# Nanobody mutations against a plasmid stabilization system protein

Target, a plasmid stabilization system protein from Bacillota: MKYKIRYEKDCLKYLKKLDRNTQVRIINAINQLPFGDVKKLQGNIDDYRLRVGNYRVVFSKDDENILISIIKIAPRGEVYKR

Starting nanobody: EVQLVESGGGLVQPGGSLTLSCAASGFTVSSYAMAWYRQAPGKKRELVAGVFYDGSTGYMDSVKGRFTISRDNAKNSVYLQMNSLRAEDTAVYYCAALSSRGDLFLFEYWGQGTLVTVSS

The predicted pose of the binder on its target:
């Protein structure tokens, strides 16, 4: 099943700040969703975390619309802060 | 009308080289971020290399040092030089143009692909 991937604006802005090879690494890991090093987050019904090296990607998965929304990208340890 | 036409694919032995070409029409390649993707049978499509608005380039880890993306503005074309080819590089390779509207990873235009087979 092939999910459509949508990025929230702040995620795109964050990605643009990273060096290009790191961007490619994170993009490719996101393109493999829902597969990969994925963990379901507590407290949010459809929120998940994808691990990519020292980065974490928070996403939601909508199985009814076959849509994955990229909510937050941050270094390890910072993804859970507000 | 916008078109992207890939060429240069073929059968090559491990360790060999190929140059893929992507001829663009209907837009100027220097005004877009351009990328090469690939898709092997039974696998998801991968971003292989990109050349971005500011001229910077990025590569997937497994091809760094072996592949080089470039633009030729006079020919309105993008190239992928592939050296030291391996069996895992076997795939259909696609040229893609990113939207000019600032979404880094929303591709507006895609080519039809060119097959690269790396086999003894």
């Amino acid at each position: 099943m092939k999910y459509k991937i949508r990025y929230e604006k702040d995620c795109l802005k964050y990605l643009k700040k990273l060096d290009r090879n790191t961007q490619v690494r994170i993009i490719n890991a996101i393109n493999q969703l829902p597969f990969g090093d994925v963990k379901k987050l507590q407290g949010n019904i459809d929120d998940y975390r994808l691990r990519v090296g020292n980065y974490r990607v928070v996403f939601s998965k909508d199985d009814e619309n076959i849509l994955i929304s990229i909510i937050k990208i941050a270094p390890r340890g910072e993804v859970y802060k507000r | 009308e916008v078109q992207l036409v890939e060429s240069g694919g073929g059968l090559v032995q491990p360790g060999g080289s190929l140059t893929l070409s992507c001829a663009a029409s209907g837009f100027t390649v220097s005004s877009y971020a351009m990328a090469w993707y690939r898709q092997a049978p039974g696998k998801k499509r991968e971003l292989v290399a990109g050349v971005f608005y500011d001229g910077s380039t990025g590569y997937m880890d497994s091809v760094k040092g072996r592949f080089t993306i470039s633009r030729d503005n006079a020919k309105n074309s993008v190239y992928l030089q592939m050296n030291s080819l391996r069996a895992e590089d076997t795939a259909v390779y696609y040229c893609a143009a990113l939207s000019s509207r600032g979404d880094l990873f929303l591709f507006e235009y895609w080519g039809q692909g060119t097959l690269v087979t790396v086999s003894s």

Residues are numbered sequentially along each chain, not by an antibody scheme. The site is mostly helical, with nonpolar target residues such as Leu12, Leu15, Val24 and Ile27 lying among the basic Lys16, Arg20 and Arg25.

In the starting design, the binder's CDR2 loop meets target Arg20 and Asn21. Its CDR3 loop reaches target Lys16 and a patch formed by Tyr7, Leu12, Leu15 and Ile27, while its framework lies along the target from Asn21 to Phe35. All structures and outcomes here come from computed predictions of the interface, not from measurements.

## CDR2 beside target Arg20

Trial 1 puts aspartate in place of Phe52 and glutamine in place of Gly58, and the pair is predicted to be strongly deleterious. In the starting binder, Phe52 rests against target Arg20, and Gly58 just grazes target Arg20, Asn21 and Val24. The variant cannot be placed reliably on the target, so its contacts are unknown. Losing the ring could matter, as could forcing a side chain into the space beside glycine, but this trial cannot separate the two. The starting design remains the running best.

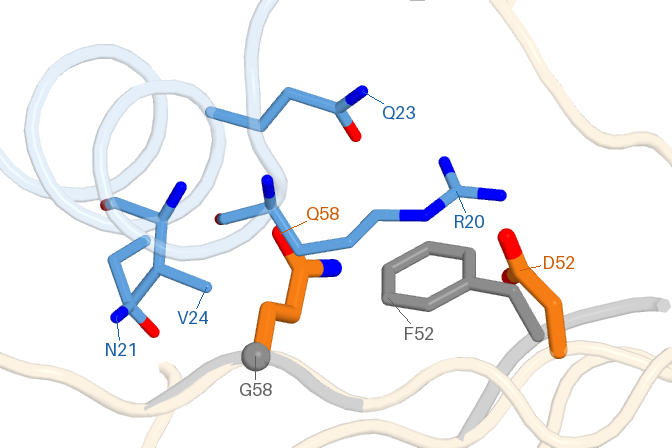
Aspartate in place of Phe52 and glutamine in place of Gly58, laid onto the earlier pose, with old side chains gray, new ones orange, and target Arg20, Asn21, Gln23 and Val24 blue. Dashes in these pictures mark polar contacts in a single prediction; only those that persist from model to model count as bonds in the text.

## CDR3 around target Lys16

Trial 2, glycine in place of Leu98, is predicted to be beneficial. Neither residue holds a steady contact with the target from this CDR3 position. Further along the loop, binder Asp103 gains a salt bridge to target Lys16, while binder Leu104 stops packing against that lysine. The effect therefore seems indirect, perhaps because a small, flexible residue lets the loop settle differently. Gly98 is carried forward in the new running best.

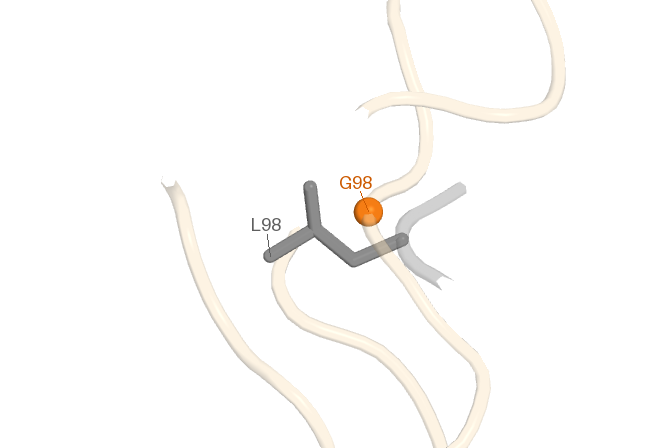
Glycine in place of Leu98, with no target residue near enough to be drawn.

Trial 3 combines threonine in place of Ser31 with asparagine in place of Asp103, and the predicted effect is neutral. Binder position 31, in CDR1, has no lasting contact before or after. At position 103, the uncharged amide gives up the salt bridge to target Lys16 and only brushes target Leu12. Either the bridge is worth little or the threonine offsets its loss. Neither mutation is kept.

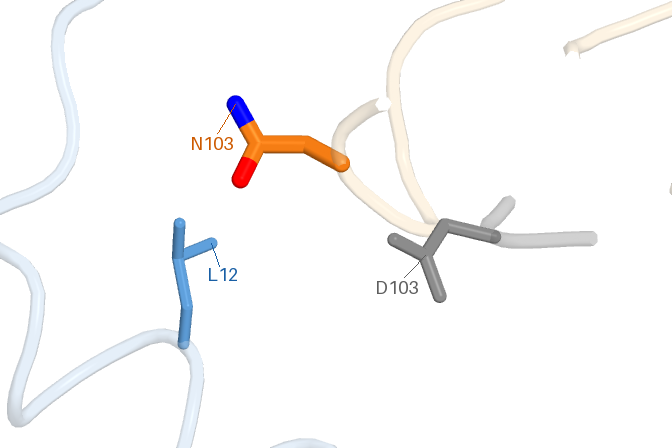
Asparagine in place of Asp103 near target Leu12, with the old binder laid onto the new pose.

Trial 4 tests asparagine in place of Asp103 alone, and it too is predicted to be neutral. The salt bridge gives way to a faint contact with target Lys16, and no second mutation is present to compensate. The charge pair thus appears dispensable, as salt bridges often are when water competes for both partners. The running best keeps Asp103.

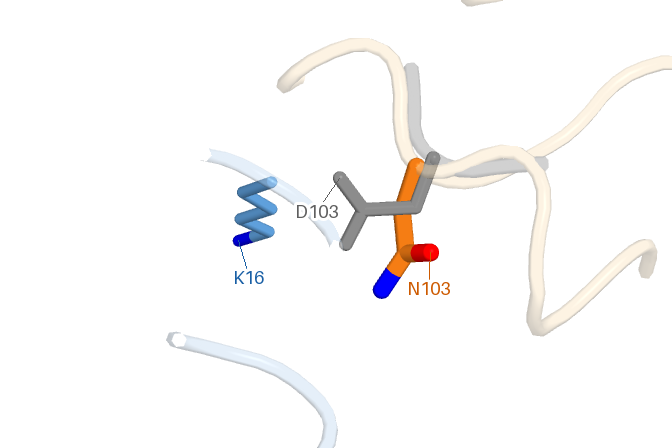
Asparagine in place of Asp103, beside target Lys16.

Trial 5 puts glycine in place of Arg101, asparagine in place of Asp103, isoleucine in place of Leu106 and proline in place of Phe107. The result is expected to be a stronger binder than the running best. Binder Ile106 packs against target Tyr7, where the leucine had no stable contact, and binder Phe105 firms up its own contact with that ring. Gly101 lightly touches target Lys16, whereas the arginine had no steady partner. Asn103 trades the salt bridge for glancing contacts with target Leu12 and Lys16, and position 107 remains unengaged.

Better nonpolar packing is a plausible reason. So are the removal of a positive charge near a basic surface and a loop stiffened by proline, and no single mutation can take the credit. All four enter the running best.

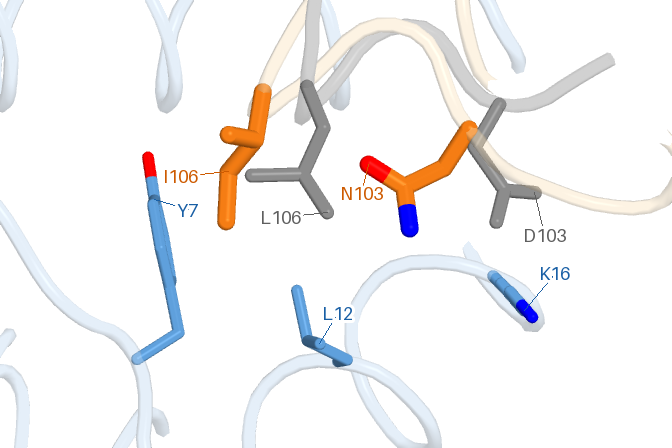
Asparagine in place of Asp103 and isoleucine in place of Leu106, with target Tyr7, Leu12 and Lys16.

## CDR2 along target Arg20 and Asn21

In trial 6, methionine in place of Gly58 and tryptophan in place of Tyr59 give what is expected to be a much weaker binder. In the running best, Gly58 skims target Arg20, Asn21 and Val24, and Tyr59 has a backbone hydrogen bond with target Asn21. No dependable pose emerges for the variant. Both mutations add bulk, which may keep this stretch of the binder from lying close to the helix. Both are discarded.

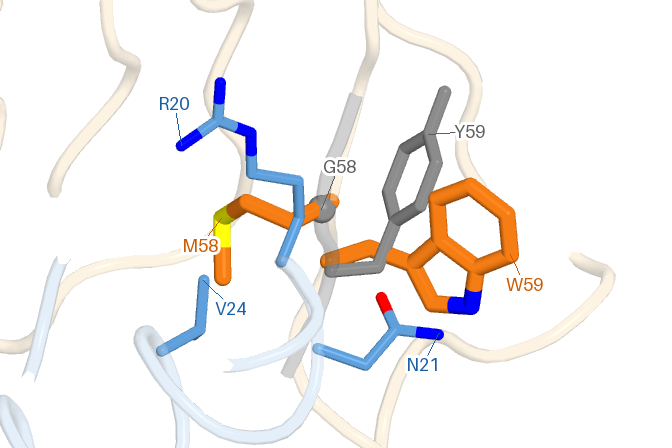
Methionine in place of Gly58 and tryptophan in place of Tyr59, laid onto the earlier pose beside target Arg20, Asn21 and Val24.

Trial 7, serine in place of Asp54, is predicted to be strongly deleterious. The binder's aspartate forms a salt bridge with target Arg20, and with the shorter, uncharged serine the complex is no longer well defined. Because this mutation comes alone, it points to the carboxylate as an important anchor, in contrast to the dispensable one at binder position 103. Asp54 stays.

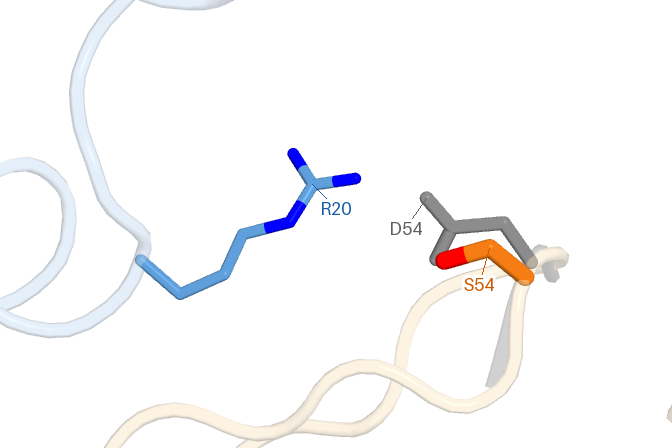
Serine in place of Asp54, laid onto the earlier pose next to target Arg20.

Trial 8 puts asparagine in place of Phe52, and much weaker binding is predicted. The phenyl ring packs against target Arg20, whereas the asparagine variant finds no convincing placement. An aromatic face suits arginine, offering broad contact and possibly a cation–π attraction. A small neutral amide probably supplies too little in exchange, and the running best is unchanged.

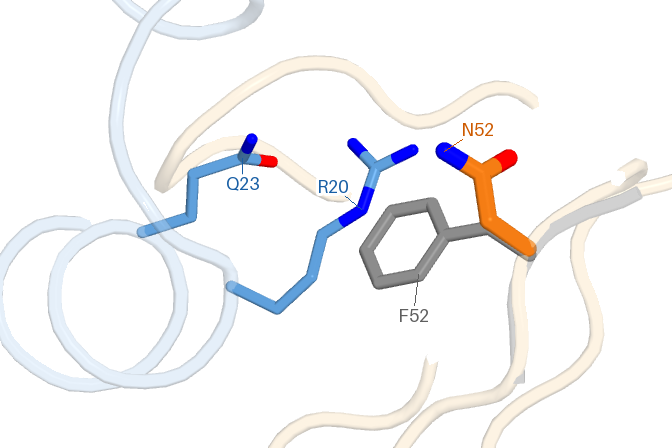
Asparagine in place of Phe52, laid onto the earlier pose with target Arg20 and Gln23.

Trial 9, aspartate in place of Phe52, is predicted to be neutral. Binder Asp52 replaces the ring's packing with a salt bridge to target Arg20. CDR3 rearranges as well: binder Leu104 gains packing against target Leu15 and Lys16, while binder Phe105 leaves target Tyr7, Leu12 and Leu15 and picks up Arg20.

Aspartate and asparagine are nearly the same size, so charge is the likely reason that only aspartate makes up for the ring. The result also casts suspicion on the glutamine at binder position 58 in trial 1, although CDR3 differs between those designs. The running best retains Phe52.

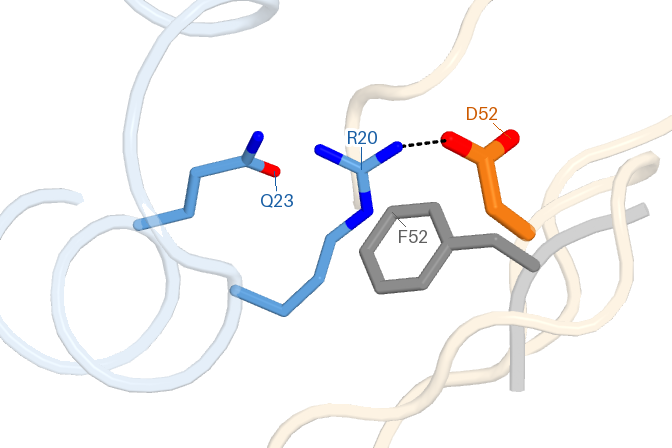
Aspartate in place of Phe52, with target Arg20 and Gln23.

With methionine in place of Ser56, trial 10 is expected to yield a far weaker binder. The serine hydrogen-bonds to target Arg20, and the variant has no trustworthy pose. Methionine lacks the hydroxyl and is considerably longer, so it may both remove a polar contact and crowd the other binder residues around the arginine. It is not carried forward.

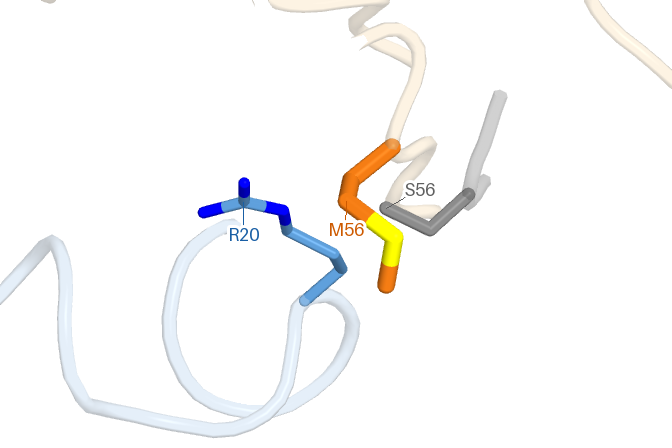
Methionine in place of Ser56, beside target Arg20.

Trial 11 pairs tyrosine in place of Asp54 with aspartate in place of Thr57, a combination predicted to be strongly deleterious. The acid that bridges to target Arg20 is removed, and a new acid appears where threonine only grazed target Arg20 and Asn21. The variant's placement is too uncertain to assign contacts. Given trial 7, losing Asp54 could be explanation enough, and an acid at position 57 does not rescue this variant. Both mutations are dropped.

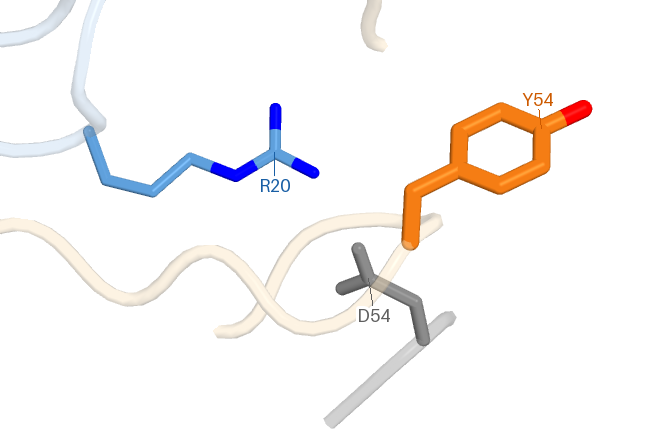
Tyrosine in place of Asp54, laid onto the earlier pose near target Arg20.

## CDR2 and CDR3 across the helical face

Trial 12 introduces leucine in place of Ser56 and methionine in place of Phe105, and the design is expected to bind much more weakly. In the running best, Ser56 hydrogen-bonds to target Arg20, and Phe105 sits against target Tyr7, Leu12, Leu15 and Ile27. Neither new residue can be located with confidence. Leucine at position 56 resembles the larger, nonpolar replacement in trial 10 and may account for the loss, leaving the effect of Met105 unknown. The running best stands.

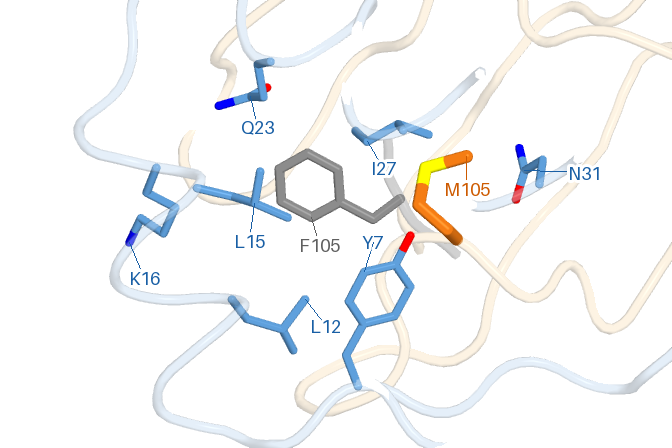
Methionine in place of Phe105, among target residues including Tyr7, Leu12, Leu15 and Ile27.

Trial 13, tyrosine in place of both Phe52 and Gly58, is predicted to be strongly deleterious. The original ring lies against target Arg20 and the glycine skims the same helix, but the variant has no reliable binding geometry. Position 52 gains only a hydroxyl, while position 58 gains an entire aromatic side chain. Crowding at 58 is the likelier cause and fits trials 1 and 6, though none of these trials changes the glycine alone. Neither tyrosine is kept.

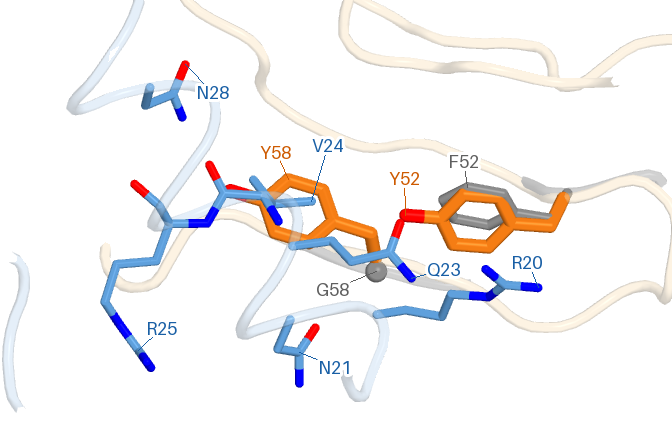
Tyrosine in place of both Phe52 and Gly58, laid onto the earlier pose near target residues including Arg20, Asn21, Gln23 and Val24.

Trial 14 puts tryptophan in place of Phe105, with essentially no change in predicted binding. The larger ring keeps the packing against target Tyr7, Leu12, Leu15 and Ile27 and also reaches target Gln23. This patch seems to have room for a bigger aromatic group, but the added contact brings no clear advantage. Phe105 remains in the running best.

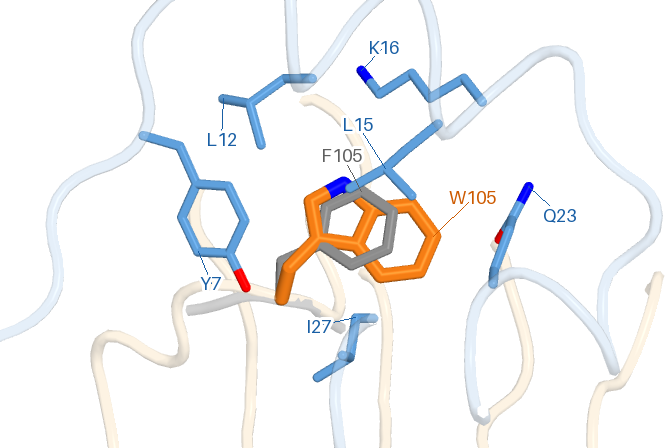
Tryptophan in place of Phe105, with target Tyr7, Leu12, Leu15, Lys16, Gln23 and Ile27.

In trial 15, tyrosine in place of Ser56 and histidine in place of Tyr59 are together predicted to be strongly deleterious. The original residues provide a hydrogen bond to target Arg20 and a backbone hydrogen bond with target Asn21, respectively, and the variant yields no credible pose. A backbone bond can often survive a change of side chain, so enlarging Ser56 is the more likely cause, in line with trial 10. The histidine may still contribute, and both mutations are set aside.

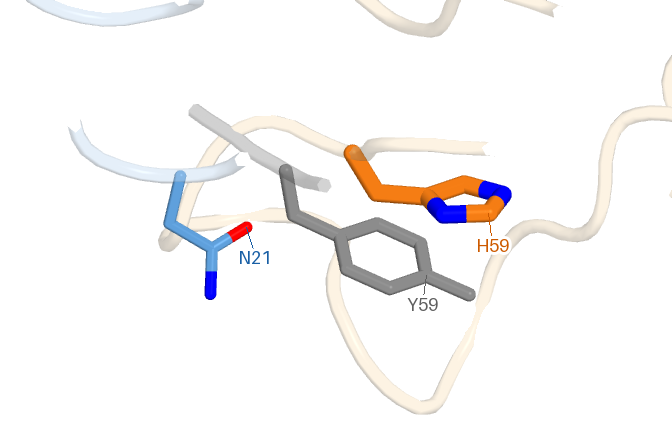
Histidine in place of Tyr59, beside target Asn21.

Trial 16 puts proline in place of Tyr53 and leucine in place of Phe105, and the design is expected to be a stronger binder. Binder position 53 has no steady contact in either form. Leu105 gives up the phenylalanine's packing in the nonpolar patch and instead makes a backbone hydrogen bond with target Gln23. That glutamine also gains packing from binder Phe52 and a backbone hydrogen bond with binder Asn103, while binder Leu104 settles against target Leu12.

The smaller side chain may let CDR3 reseat, and proline may restrain CDR2, but their separate contributions are unresolved. Both mutations join the running best.

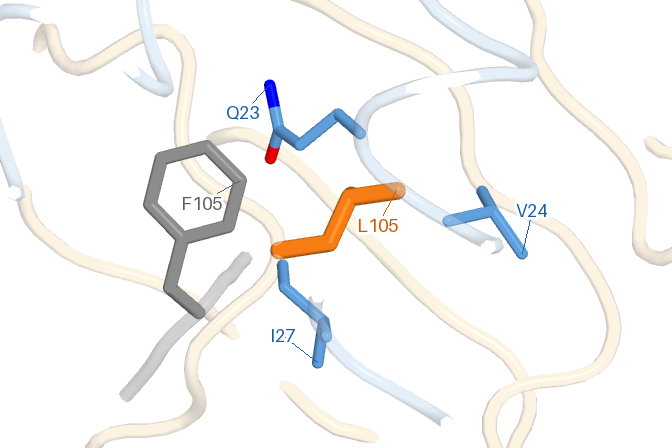
Leucine in place of Phe105 near target Gln23, Val24 and Ile27, with the old binder laid onto the new pose.

## The whole interface

The design from trial 16 is the best overall. It carries Gly98 from trial 2, Gly101, Asn103, Ile106 and Pro107 from trial 5, and Pro53 and Leu105 from trial 16. It is expected to be a much stronger binder than the starting nanobody, although confidence in its modelled interface is only moderate.

Final nanobody: EVQLVESGGGLVQPGGSLTLSCAASGFTVSSYAMAWYRQAPGKKRELVAGVFPDGSTGYMDSVKGRFTISRDNAKNSVYLQMNSLRAEDTAVYYCAAGSSGGNLLIPEYWGQGTLVTVSS

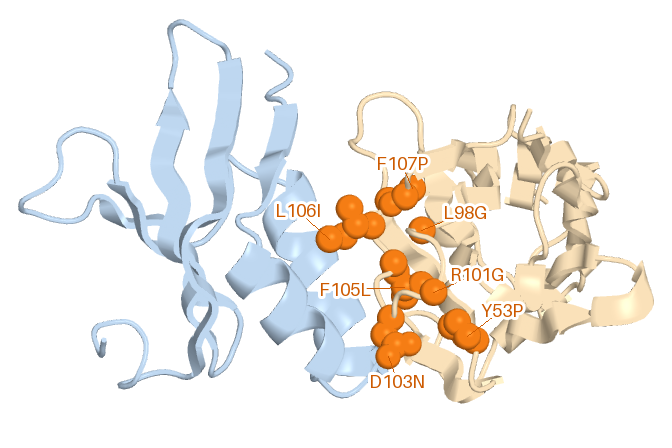
The whole final complex, with the target pale blue, the binder pale orange and the side chains that differ from the start as orange spheres.

The predictions favor a CDR2 that closely surrounds target Arg20, with an acid at binder position 54 and a small hydrogen-bonding serine at 56. Position 52 needs a suitable partner for the arginine: phenylalanine and aspartate serve about equally, while asparagine does not. Gly58 and Tyr59 are best left alone, though the evidence for both comes only from combined mutations.

In CDR3, the predictions allow more variety and favor nonpolar packing alongside backbone hydrogen bonds. Binder Leu104 covers target Leu12, Leu15 and Lys16, binder Ile106 covers target Tyr7 and Ile27, and binder Asn103 and Leu105 bond with target Gln23. Neither a charge at 103 nor a ring at 105 appears essential. Every improvement includes a glycine or proline at a position with no steady target contact, which suggests that loop shape matters, although only Gly98 is tested alone.

The binder's framework completes the modelled interface, with Lys44 against target Gln32 and Phe35, and Leu47 against target Val24 and Ile27 with a backbone hydrogen bond to Asn28. Binder Asp61 pairs with target Arg25, and binder Lys64 rests on target Asn21 despite the like charge of Arg25 nearby. No trial tests these positions. What the predictions most clearly disfavor is removing the acid at binder position 54 or adding bulk at 56, and probably at 58.